# Reading an Interface: An Antibody Fv on an NlpC/P60 Family Protein

## A lysine and its surroundings

Begin with a lysine. It belongs to the target, it is long and positively charged, and the binder surrounds it with acids and aromatic rings. The target is a bacterial NlpC/P60 family protein, possibly one domain of it; many members of this family cut peptidoglycan in the cell wall. The binder is an antibody Fv with a heavy chain (HC) and a light chain (LC), each numbered straight along its sequence.

Target sequence: MQAVEGAKVDYKDDFSNVRPGDLLFFGEKKISHVAISLGGKDYIHQSGDVHINSFDPNTQNYNEKNHKKLKAVRRFF

Starting binder, HC then LC: VH: EVQLVESGGGLVQPGGSLRLSCAASGFTSGISYTNWVRQAPGKGLEWVANIINDFNFTYYVDSVRGRFTISRDNAKNSLYLQMNSLRAEDTAVYYCAREVQDPDDDDFYYAPYWGQGTLVTVSS VL: DIQMTQSPSTLSASVGDRVTITCRASQSIDDDLAWYQQKPRKAPKLLIYKASSLYSGVPSRFSGSGSGTEFTLTISSLQPDDFATYYCQQDYSESLTFGGGTKVEIK

Here is the predicted structure of the unmutated complex.
């Protein structure tokens, strides 16, 4: 099966282009963590336990460390 | 514990195609990069391409972009390098090498696991 | 792209010698540098990672130092098994860049 790199998603600051199922790739230098978008600013990932976090700084589940490490959003249809 | 075995090398004419396999055993969980690294006869090591786990999130050196494609078969724990439009300069021993995260610093990778390589010769 | 420059390209030494190999990066790569040993027709073997961390099972006569742009591999007392080619490799970026190699030959 030929691998497809996945479509780049330009998430900008408002994350309006991010759809449920998009993959979020985090890291300082190289990718070190992957999460699944729930659409917009919300995402689910595993860090020990399963967590739902947000990129919205006004929410209780905002994770600043992950937000600063976000490097790429890809869509694999 | 982890072992990597390359296969699929051989003699092929310019413009031809070949598919290399990298079979892995002793698979570990977590984020990892699996790399193809090649070495032309008498020359140094050259990175070719990699993939992050099974995500089809891939990177290629410019000289192979559009000609080489990485894919993975999860059922067989195998990584493939499809090589099309082969050229004489692609002649090399091809290694697969697996990077793992440092357990004390998950932003750091190192590559302790290498296969023994498979020879690709592109010649008329 | 990050360029890695290794020196010397070839080094002649005797058993018992202290051997030093240098690797320079075209930009800072922090401590994201590895050293490998390779013998003819064999796969590279990891010696040092994170510039100075000795990989499991590697003899203590091997050591690495440096950060930023300049790095050194040292063999404190060369042994017969150490005649080989050595490569540095940066892992700062998504692509891995290797130095050109240093062949350590018997004098």
């Amino acid at each position: 099966m030929q691998a497809v790199e996945g479509a780049k998603v330009d998430y900008k600051d408002d994350f309006s282009n991010v759809r449920p199922g998009d993959l979020l790739f985090f890291g300082e230098k190289k990718i070190s963590h992957v999460a699944i978008s729930l659409g917009g600013k919300d995402y689910i990932h595993q860090s020990g336990d399963v967590h739902i976090n947000s990129f919205d700084p006004n929410t209780q589940n905002y994770n600043e460390k992950n937000h600063k490490k976000l490097k790429a959003v890809r869509r694999f249809f | 514990e982890v072992q990597l075995v390359e296969s699929g090398g051989g003699l092929v004419q310019p413009g031809g195609s070949l598919r290399l396999s990298c079979a892995a055993s002793g698979f570990t969980s977590g984020i990892s990069y699996t790399n193809w690294v090649r070495q032309a006869p008498g020359k140094g090591l050259e990175w070719v391409a990699n993939i992050i786990n099974d995500f089809n999130f891939t990177y290629y050196v410019d000289s192979v972009r559009g000609r080489f494609t990485i894919s993975r078969d999860n059922a067989k724990n195998s990584l493939y390098l499809q090589m099309n439009s082969l050229r004489a300069e692609d002649t090399a021993v091809y290694y697969c090498a697996r990077e793992v995260q440092d357990p004390d610093d998950d932003d750091f990778y190192y590559a302790p696991y290498w296969g023994q390589g498979t020879l690709v010769t592109v010649s008329s | 792209d990050i360029q890695m420059t290794q020196s010397p390209s070839t080094l002649s030494a005797s058993v018992g010698d202290r051997v030093t190999i240098t690797c320079r990066a075209s930009q800072s790569i922090d401590d994201d540098l590895a050293w490998y040993q390779q013998k003819p027709r064999k796969a590279p073997k990891l010696l040092i990672y994170k510039a100075s961390s000795l990989y499991s099972g590697v003899p203590s006569r091997f050591s690495g130092s440096g950060s930023g742009t300049e790095f050194t591999l040292t063999i404190s007392s060369l042994q017969p098994d150490d005649f080989a080619t050595y490569y540095c490799q940066q892992d700062y970026s998504e692509s891995l860049t290797f130095g050109g190699g240093t062949k350590v030959e018997i004098k």

The lysine is target K30. In the starting design, HC Y33 and HC Y109 pack on it, and both also hydrogen-bond through their side chains to the backbone of target I31. HC E99 and LC D91 form salt bridges with K30, and LC E94 packs against it. Next door, target K29 meets LC D30 and D32 through salt bridges and LC Y92 through packing.

The rest of the site has a different character. Target L23, F25, I31 and V34 form a greasy patch, covered by HC I52, F55 and F57 from CDR-H2. F57 also reaches target A72 and R74. Nearby, HC N56 packs on target A3 and HC S71 on target Q2. HC I31 lies on target S32, H33 and V34. From CDR-H3, Q101 hydrogen-bonds to the backbone of target S32, while D107 pairs with target K69 and hydrogen-bonds to S32, despite sitting near the like-charged E28.

Structures and outcomes alike are computed here: each step reports a predicted change in binding, never a measured one. Whether any of these designs really binds is unknown. Each step edits the incumbent, the best design so far. Try to guess each outcome from the chemistry before reading on.

## The tip of CDR-H2 and the base of CDR-H3

Step 1 makes two HC edits, F55Y and Y109F. F55 packs on target L23, F25 and V34; Y109 packs on K30 and bonds to the backbone of I31. Effect of the pair on the binder's hold on the target: tighter, by prediction. Both edits are carried forward. Y55 keeps all three greasy contacts, and F109 gives up its hydrogen bond but packs on both K30 and S32. HC N56 now also packs on target E5. One inference is that each position mainly needs an aromatic ring, though the pair cannot be split into separate credits.

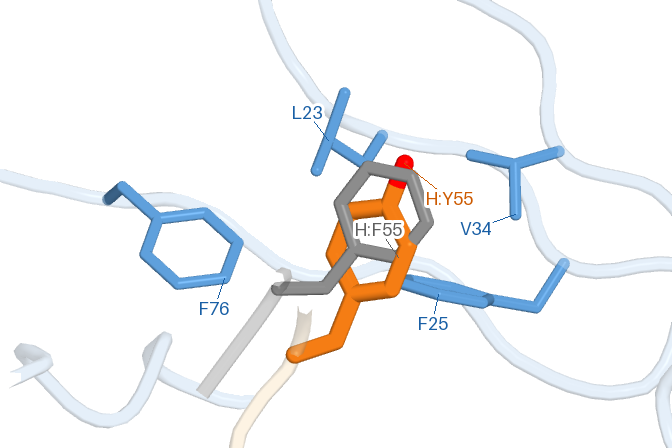
HC F55Y beside target L23, F25, V34 and F76, with the old side chain in gray, the new one in orange and the target's residues in blue. Here and below, any dashes link polar atoms that lie close in one sampled model; the description keeps to bonds found in a majority of the models.

Step 2 edits both chains: HC E99D and LC S93N. E99 holds K30 in a salt bridge, while S93 only grazes the same lysine. The predicted grip of the E99D and S93N variant on the target loosens, so the incumbent stays. D99 is left with only marginal contact to K30, and N93 merely brushes K29. Aspartate carries the same charge as glutamate on a shorter side chain, so the likely cost is lost reach toward the lysine.

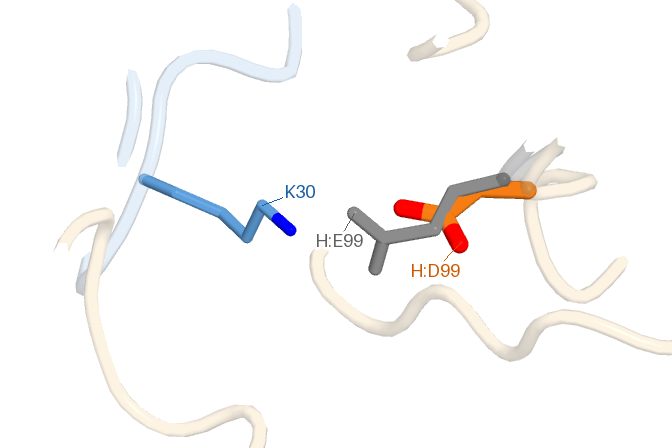
HC E99D and target K30.

Step 3 returns to CDR-H2 with HC Y55Q and F57V. Y55 covers L23, F25 and V34; F57 covers F25, I31, A72 and R74. Owing to Y55Q and F57V, the modelled complex weakens, and neither edit is kept. Q55 retains only V34, and V57 touches V4 and F25. The whole binder shifts in the model, bringing HC Y59 onto Q2 and D107 against E28. The simplest inference is that two smaller or more polar side chains cover the greasy patch less well than two aromatic ones.

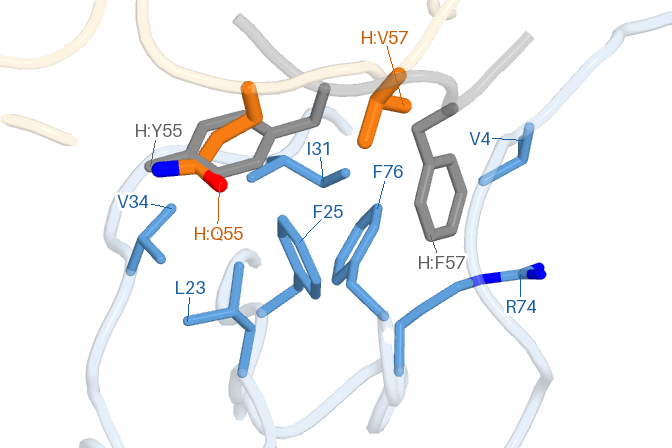
HC F57V and Y55Q near target V4, L23, F25, I31, V34, R74 and F76.

## The aromatic at HC 33 and its neighbors

Step 4 combines HC Y33K with HC N56D. Y33 packs on K30 and bonds to the backbone of I31; N56 bonds to the backbone of A3 and packs on E5. Carrying Y33K and N56D, the binder is predicted to be a much weaker one than the incumbent, which remains in place. The model finds no placement worth trusting, so new contacts cannot be read. A plausible reason is charge: the edits put a lysine near a lysine and an aspartate near a glutamate.

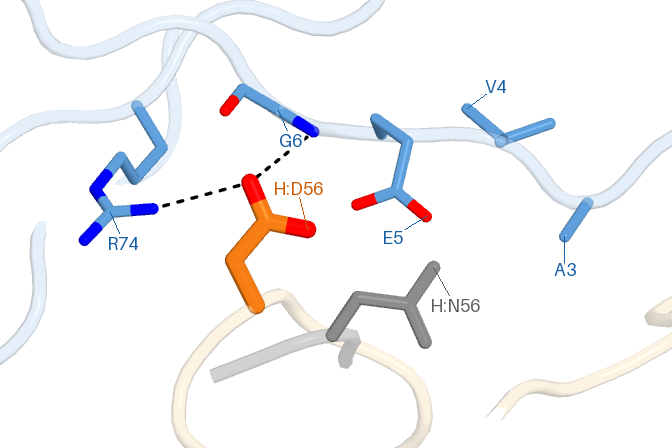
HC N56D in the region of target A3, V4, E5, G6 and R74.

Step 5 pairs HC I52R with LC D30T. I52 packs on target I31, and D30 forms a salt bridge with K29. Under I52R and D30T, the interface with the target is predicted to become far weaker. The incumbent is unchanged. Again the modelled placement is too uncertain to interpret contact by contact. Arginine brings charge to a greasy contact, and threonine removes an acid that faced a lysine; either change could hurt, and the step does not separate them.

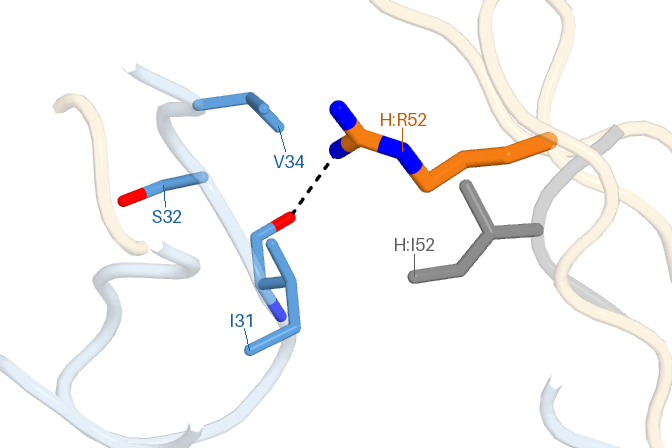
HC I52R with target I31, S32 and V34.

Step 6 tries HC Y33Q together with HC Y55F. The outgoing Y33 has its packing on K30 and its bond to I31's backbone; the outgoing Y55 has L23, F25 and V34. Y33Q with Y55F, when placed in the incumbent, is predicted to shift binding to the target unfavorably, so both are dropped. F55 keeps its three contacts and adds F76, whereas Q33 has only faint contact with K30 and I31. That points to position 33 as the likelier cost, since glutamine has no ring to pack on the lysine.

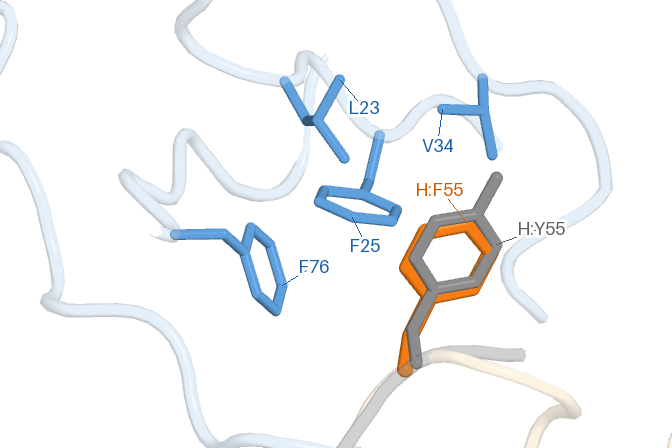
HC Y55F against target L23, F25, V34 and F76.

Step 7 makes two HC edits, N56R and Q101W. N56 bonds to A3's backbone and packs on E5; Q101 bonds to S32's backbone. Effect on the binder's hold on the target: looser, by prediction. The incumbent carries on without them. R56 packs on V4 and E5, and W101 packs on S32 without the hydrogen bond. There are gains elsewhere: HC I31 reaches target I31 and H33, and HC D106 forms a salt bridge with K69. These additions evidently do not compensate in the model, perhaps because tryptophan cannot replace glutamine's bond to the S32 backbone.

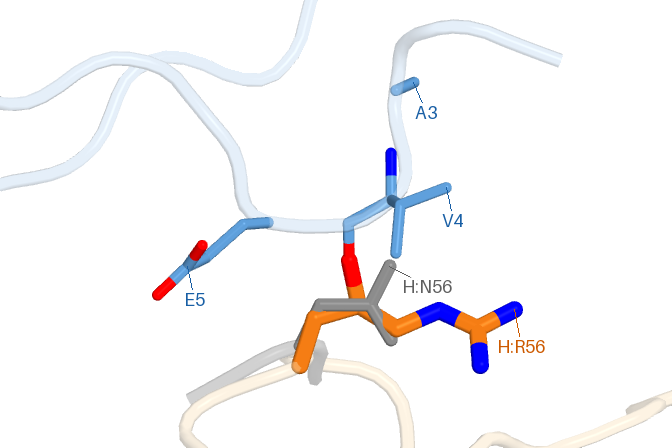
HC N56R and target A3, V4 and E5.

Step 8 places HC Y33Q alongside LC E94Y. Y33 has the K30 and I31 contacts already described, and E94 packs on K30. The predicted grip of the Y33Q and E94Y variant on the target loosens badly, and the incumbent holds its place. No reliable arrangement emerges from the model, so the new side chains cannot be assigned contacts. Together the edits remove a ring and a negative charge from the surroundings of K30, a reasonable but unproven explanation.

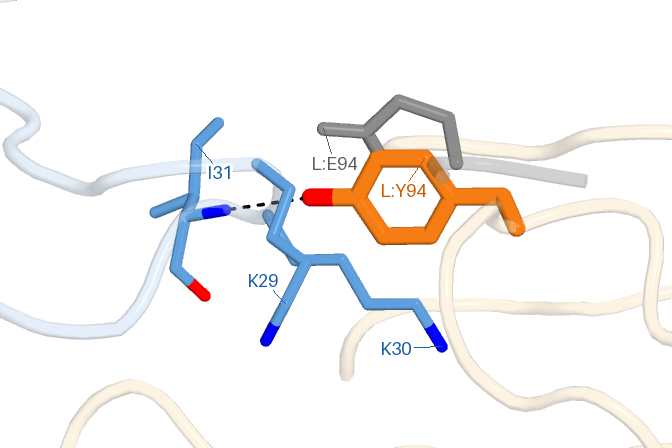
LC E94Y near target K29, K30 and I31.

## CDR-H2 beside the target's N-terminal stretch

Step 9 edits HC I52L and N56G. I52 packs on target I31; N56 bonds to the backbone of A3 and packs on E5. Owing to I52L and N56G, the modelled complex strengthens. Both edits join the incumbent, alongside Y55 and F109. L52 now packs on F25 as well as I31, and G56, with no side chain to offer, makes a backbone-to-backbone hydrogen bond with V4. The wider greasy contact of leucine may help, but so may the change at 56; the two arrive together.

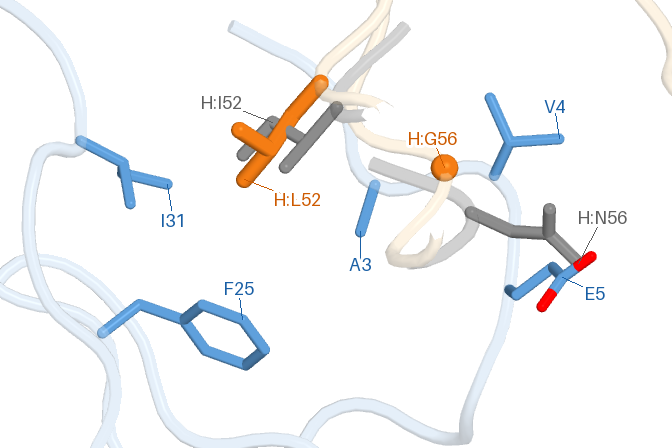
HC N56G and I52L with target A3, V4, E5, F25 and I31.

Step 10 edits HC Y55D and Y59S. Y55 packs on L23, F25 and V34, while Y59 has no lasting contact with the target. Carrying Y55D and Y59S, the binder is predicted to be far weaker than the incumbent, so neither is adopted. D55 keeps only F25, and S59 still touches nothing consistently. The visible loss is therefore at 55, where a small charged group probably suits a greasy patch poorly, although a part played by Y59S cannot be excluded.

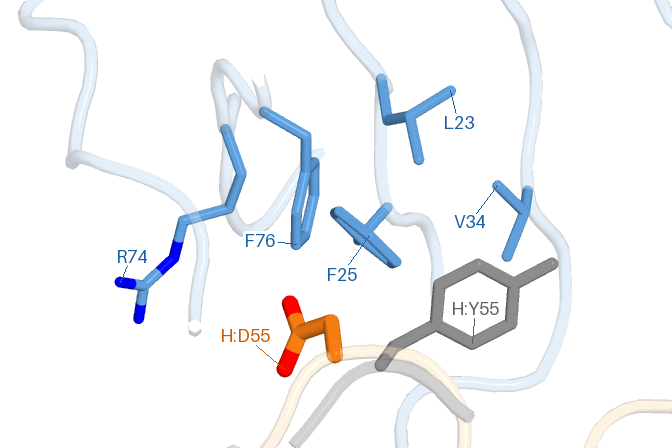
HC Y55D around target L23, F25, V34, R74 and F76.

## Both sides of the lysine pair

Step 11 combines HC Y33R with LC L96F. Y33 packs on K30 and bonds to I31's backbone; L96 has only slight contact with K30. Under Y33R and L96F, the interface with the target is predicted to become weaker, and the incumbent stands. R33 reproduces both of Y33's contacts, F96 still just grazes K30, and LC D30 regains a salt bridge with K29. HC F109, however, loses its packing on K30. Contacts alone do not settle the matter; repulsion between arginine and K30 is a possible contributor.

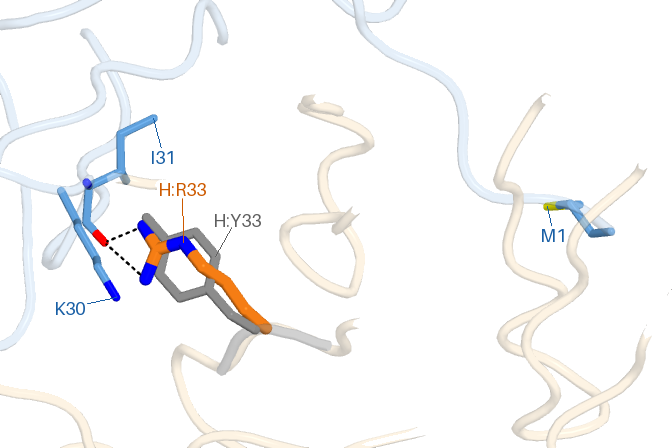
HC Y33R facing target M1, K30 and I31.

Step 12 takes HC Y33W with HC F57T. Y33 has its usual pair of contacts, and F57 packs on F25, I31, A72 and R74. Y33W with F57T, when placed in the incumbent, is predicted to shift binding unfavorably. Neither edit is kept. W33 packs on K30 and I31 and preserves the bond to I31's backbone. T57 packs on Q2, V4 and I31 and bonds to R74, but loses F25 and A72. The likelier weak point is threonine, smaller and more polar than phenylalanine, though tryptophan is not cleared by this test.

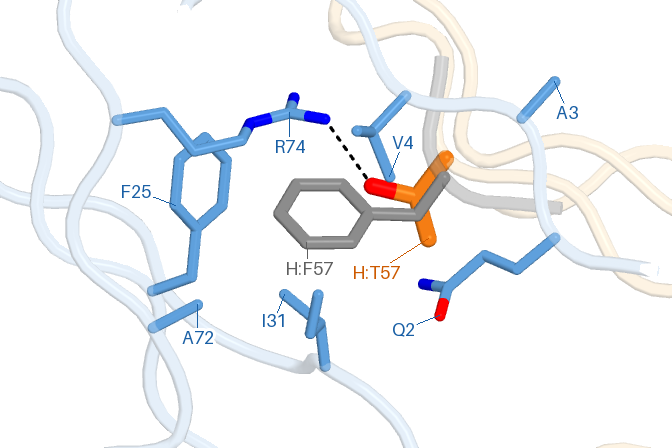
HC F57T among target Q2, A3, V4, F25, I31, A72 and R74.

Step 13 pairs HC Y33Q with LC Y92D. Y33 holds K30 and the backbone of I31; Y92 packs on K29. Effect on the binder's hold on the target: much looser, by prediction. The incumbent is retained. D92 still packs on K29 and even adds a salt bridge to it, while Q33 has only weak contact with K30 and I31. The added salt bridge does not rescue the pair, and the missing ring at 33 is again a likely cost.

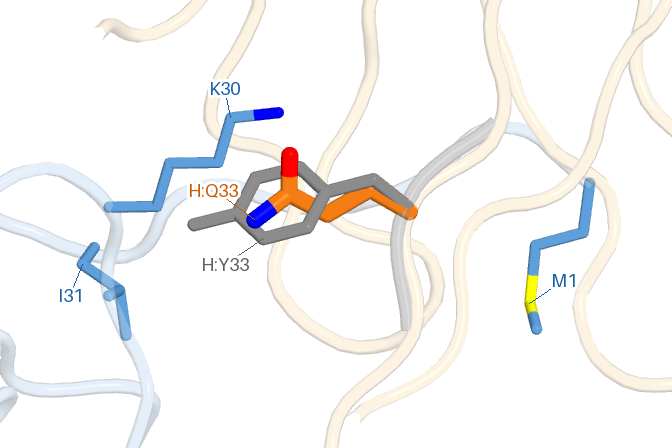
HC Y33Q next to target M1, K30 and I31.

Step 14 makes HC F109W and LC Y92R. F109 packs on K30 and S32, and Y92 packs on K29. The predicted grip of the F109W and Y92R variant on the target neither tightens nor loosens, so the incumbent is left as it was. W109 keeps both contacts, consistent with a need for an aromatic ring there. R92 sits near the like-charged K29, which looks unfavorable; the contacts do not show why no net loss appears.

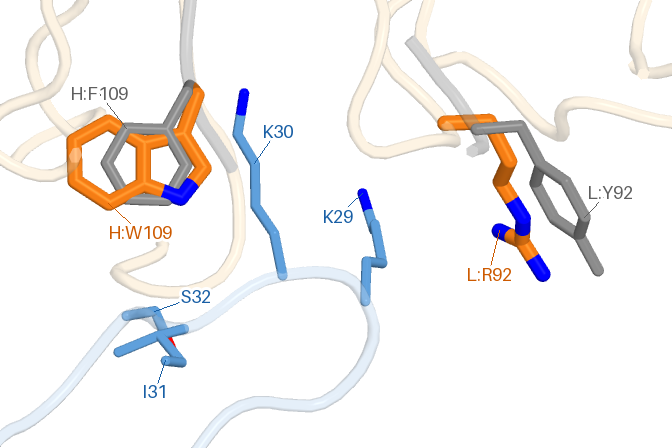
HC F109W and LC Y92R by target K29, K30, I31 and S32.

## The rim of CDR-H2 and the H33 contact

Step 15 edits HC D54W and F57K. D54 has no lasting target contact; F57 packs on F25, I31, A72 and R74. Owing to D54W and F57K, the modelled complex weakens, and both are set aside. W54 packs on F25 and V34, but K57 barely meets E5. The binder shifts: Y55 trades L23 and V34 for E5 and I31, L52 loses F25, and HC I31 gains H33. The new tryptophan seems to displace greasy contacts rather than add to them, while lysine gives up those of F57.

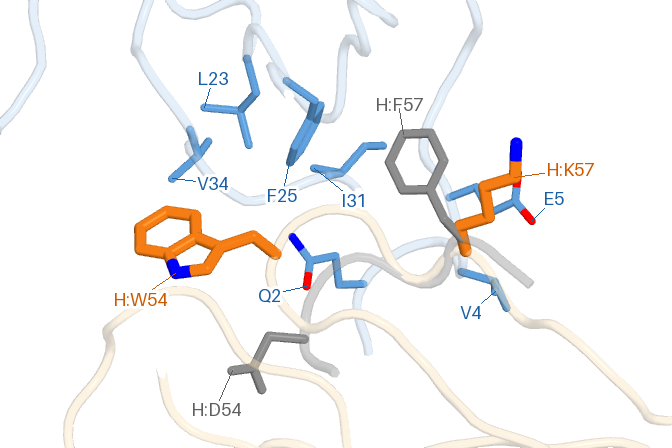
HC F57K and D54W with target Q2, V4, E5, L23, F25, I31 and V34.

Step 16 edits HC Y33I and T58L. Y33 brings its ring to K30 and its bond to I31's backbone; T58 has no steady contact. Carrying Y33I and T58L, the binder is predicted to be much weaker than the incumbent, which continues unchanged. I33 just touches K30, L58 just touches E5, and HC I31 gains packing on H33. Isoleucine is greasy but has neither a ring nor a hydrogen-bonding group, a likely part of the loss.

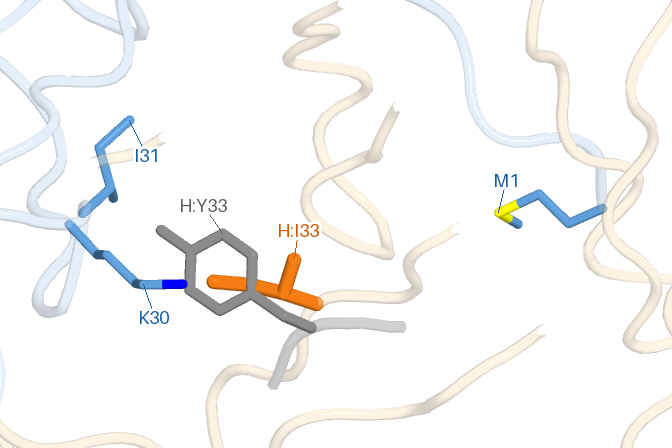
HC Y33I and target M1, K30 and I31.

Step 17 edits HC D54R and F57L. D54 touches nothing steadily, and F57 has its four contacts at F25, I31, A72 and R74. Under D54R and F57L, the interface with the target is predicted to become neither stronger nor weaker. The incumbent keeps D54 and F57. L57 packs on E5, F25 and R74, and R54 remains free of steady contact. Elsewhere, T58 bonds to E5 and S71 packs on M1. Leucine is probably large and greasy enough to stand in for phenylalanine here.

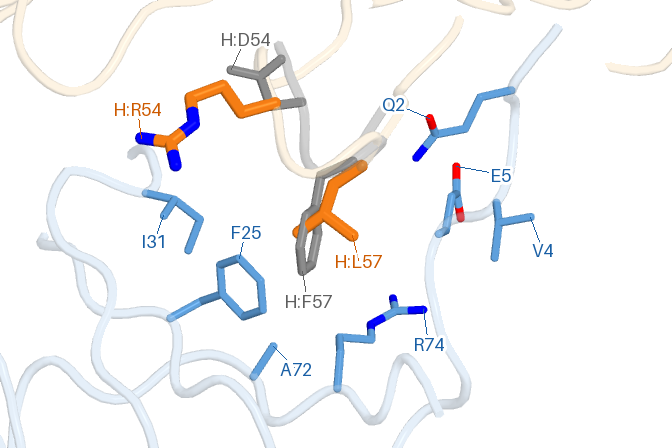
HC F57L and D54R near target Q2, V4, E5, F25, I31, A72 and R74.

Step 18 edits HC T58P and D106E. T58 has no steady contact, while D106 packs on H33 and hydrogen-bonds to it. T58P with D106E, when placed in the incumbent, is predicted to shift binding favorably, and both are adopted. P58 now packs on E5, but E106 has little contact left with S32 or H33. The gain may come from the proline's new contact; nothing in E106's contacts explains it, and the edits were not tested apart.

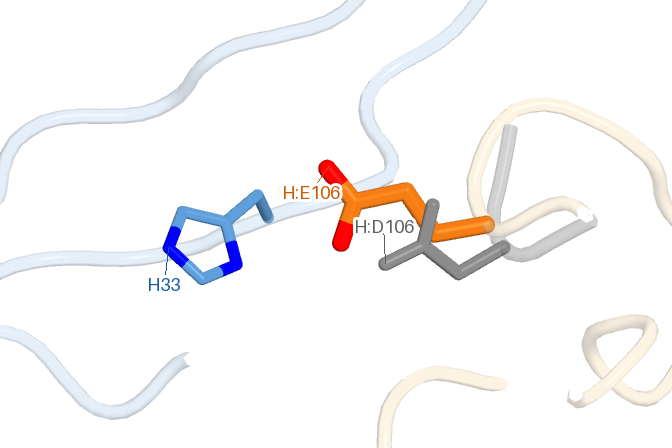
HC D106E and target H33.

## The finished interface

The last incumbent is the overall best. It carries HC I52L, F55Y, N56G, T58P, D106E and Y109F, with LC unchanged. Its predicted binding is far better than the starting design's, and its modelled interface deserves moderate confidence.

Final binder, HC then LC: VH: EVQLVESGGGLVQPGGSLRLSCAASGFTSGISYTNWVRQAPGKGLEWVANILNDYGFPYYVDSVRGRFTISRDNAKNSLYLQMNSLRAEDTAVYYCAREVQDPDDEDFFYAPYWGQGTLVTVSS VL: DIQMTQSPSTLSASVGDRVTITCRASQSIDDDLAWYQQKPRKAPKLLIYKASSLYSGVPSRFSGSGSGTEFTLTISSLQPDDFATYYCQQDYSESLTFGGGTKVEIK

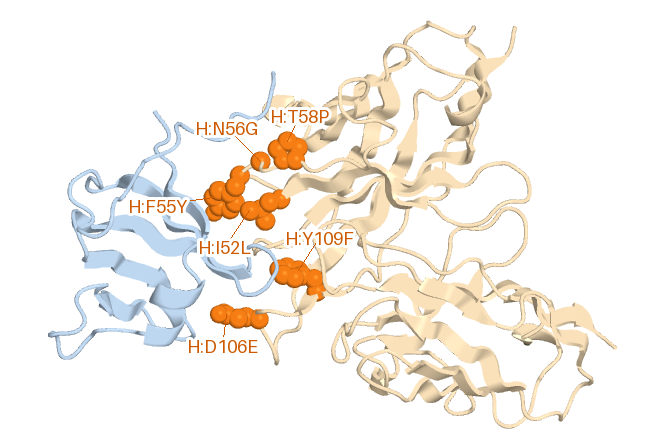
The whole final complex, with the target in pale blue, the binder in pale orange, and the side chains that differ from the start as orange spheres.

## What this target wants from a binder

Around target K30, the predictions favor an aromatic ring at HC 33, with tyrosine the best choice seen. Glutamine, lysine, arginine, isoleucine and tryptophan all appear in weaker variants, but always with a second edit, and tryptophan's case is the least clear. HC 109 also favors a ring: phenylalanine is carried, and tryptophan appears in a variant that holds level.

The lysines also want acids. HC E99 appears better than the shorter aspartate, though that comparison includes an LC edit. LC D32 and D91 keep salt bridges to K29 and K30 in the final model; neither was varied. LC E94 is best left alone on present evidence. At LC 92, tyrosine is the safe choice, since arginine's level result and aspartate's poor one both came in pairs.

Against the greasy patch, the predictions favor broad, mostly nonpolar side chains: leucine at HC 52, tyrosine at 55, and phenylalanine at 57, where leucine may also serve. Avoid charge at all three positions, and avoid glutamine at 55 and valine or threonine at 57, remembering that each warning comes from paired edits.

Along the rim, glycine at HC 56 and proline at 58 belong to favored combinations, without individual proof. Filling HC 54 with tryptophan accompanied a shift of the binder and a weaker prediction. In CDR-H3, keep Q101 for its bond to the S32 backbone, and D107 for its links to K69 and S32, though D107 was never tested. The broad lesson is to match each region's character, with rings and acids for the lysines and greasy bulk for the patch, and to judge a new contact by what it displaces.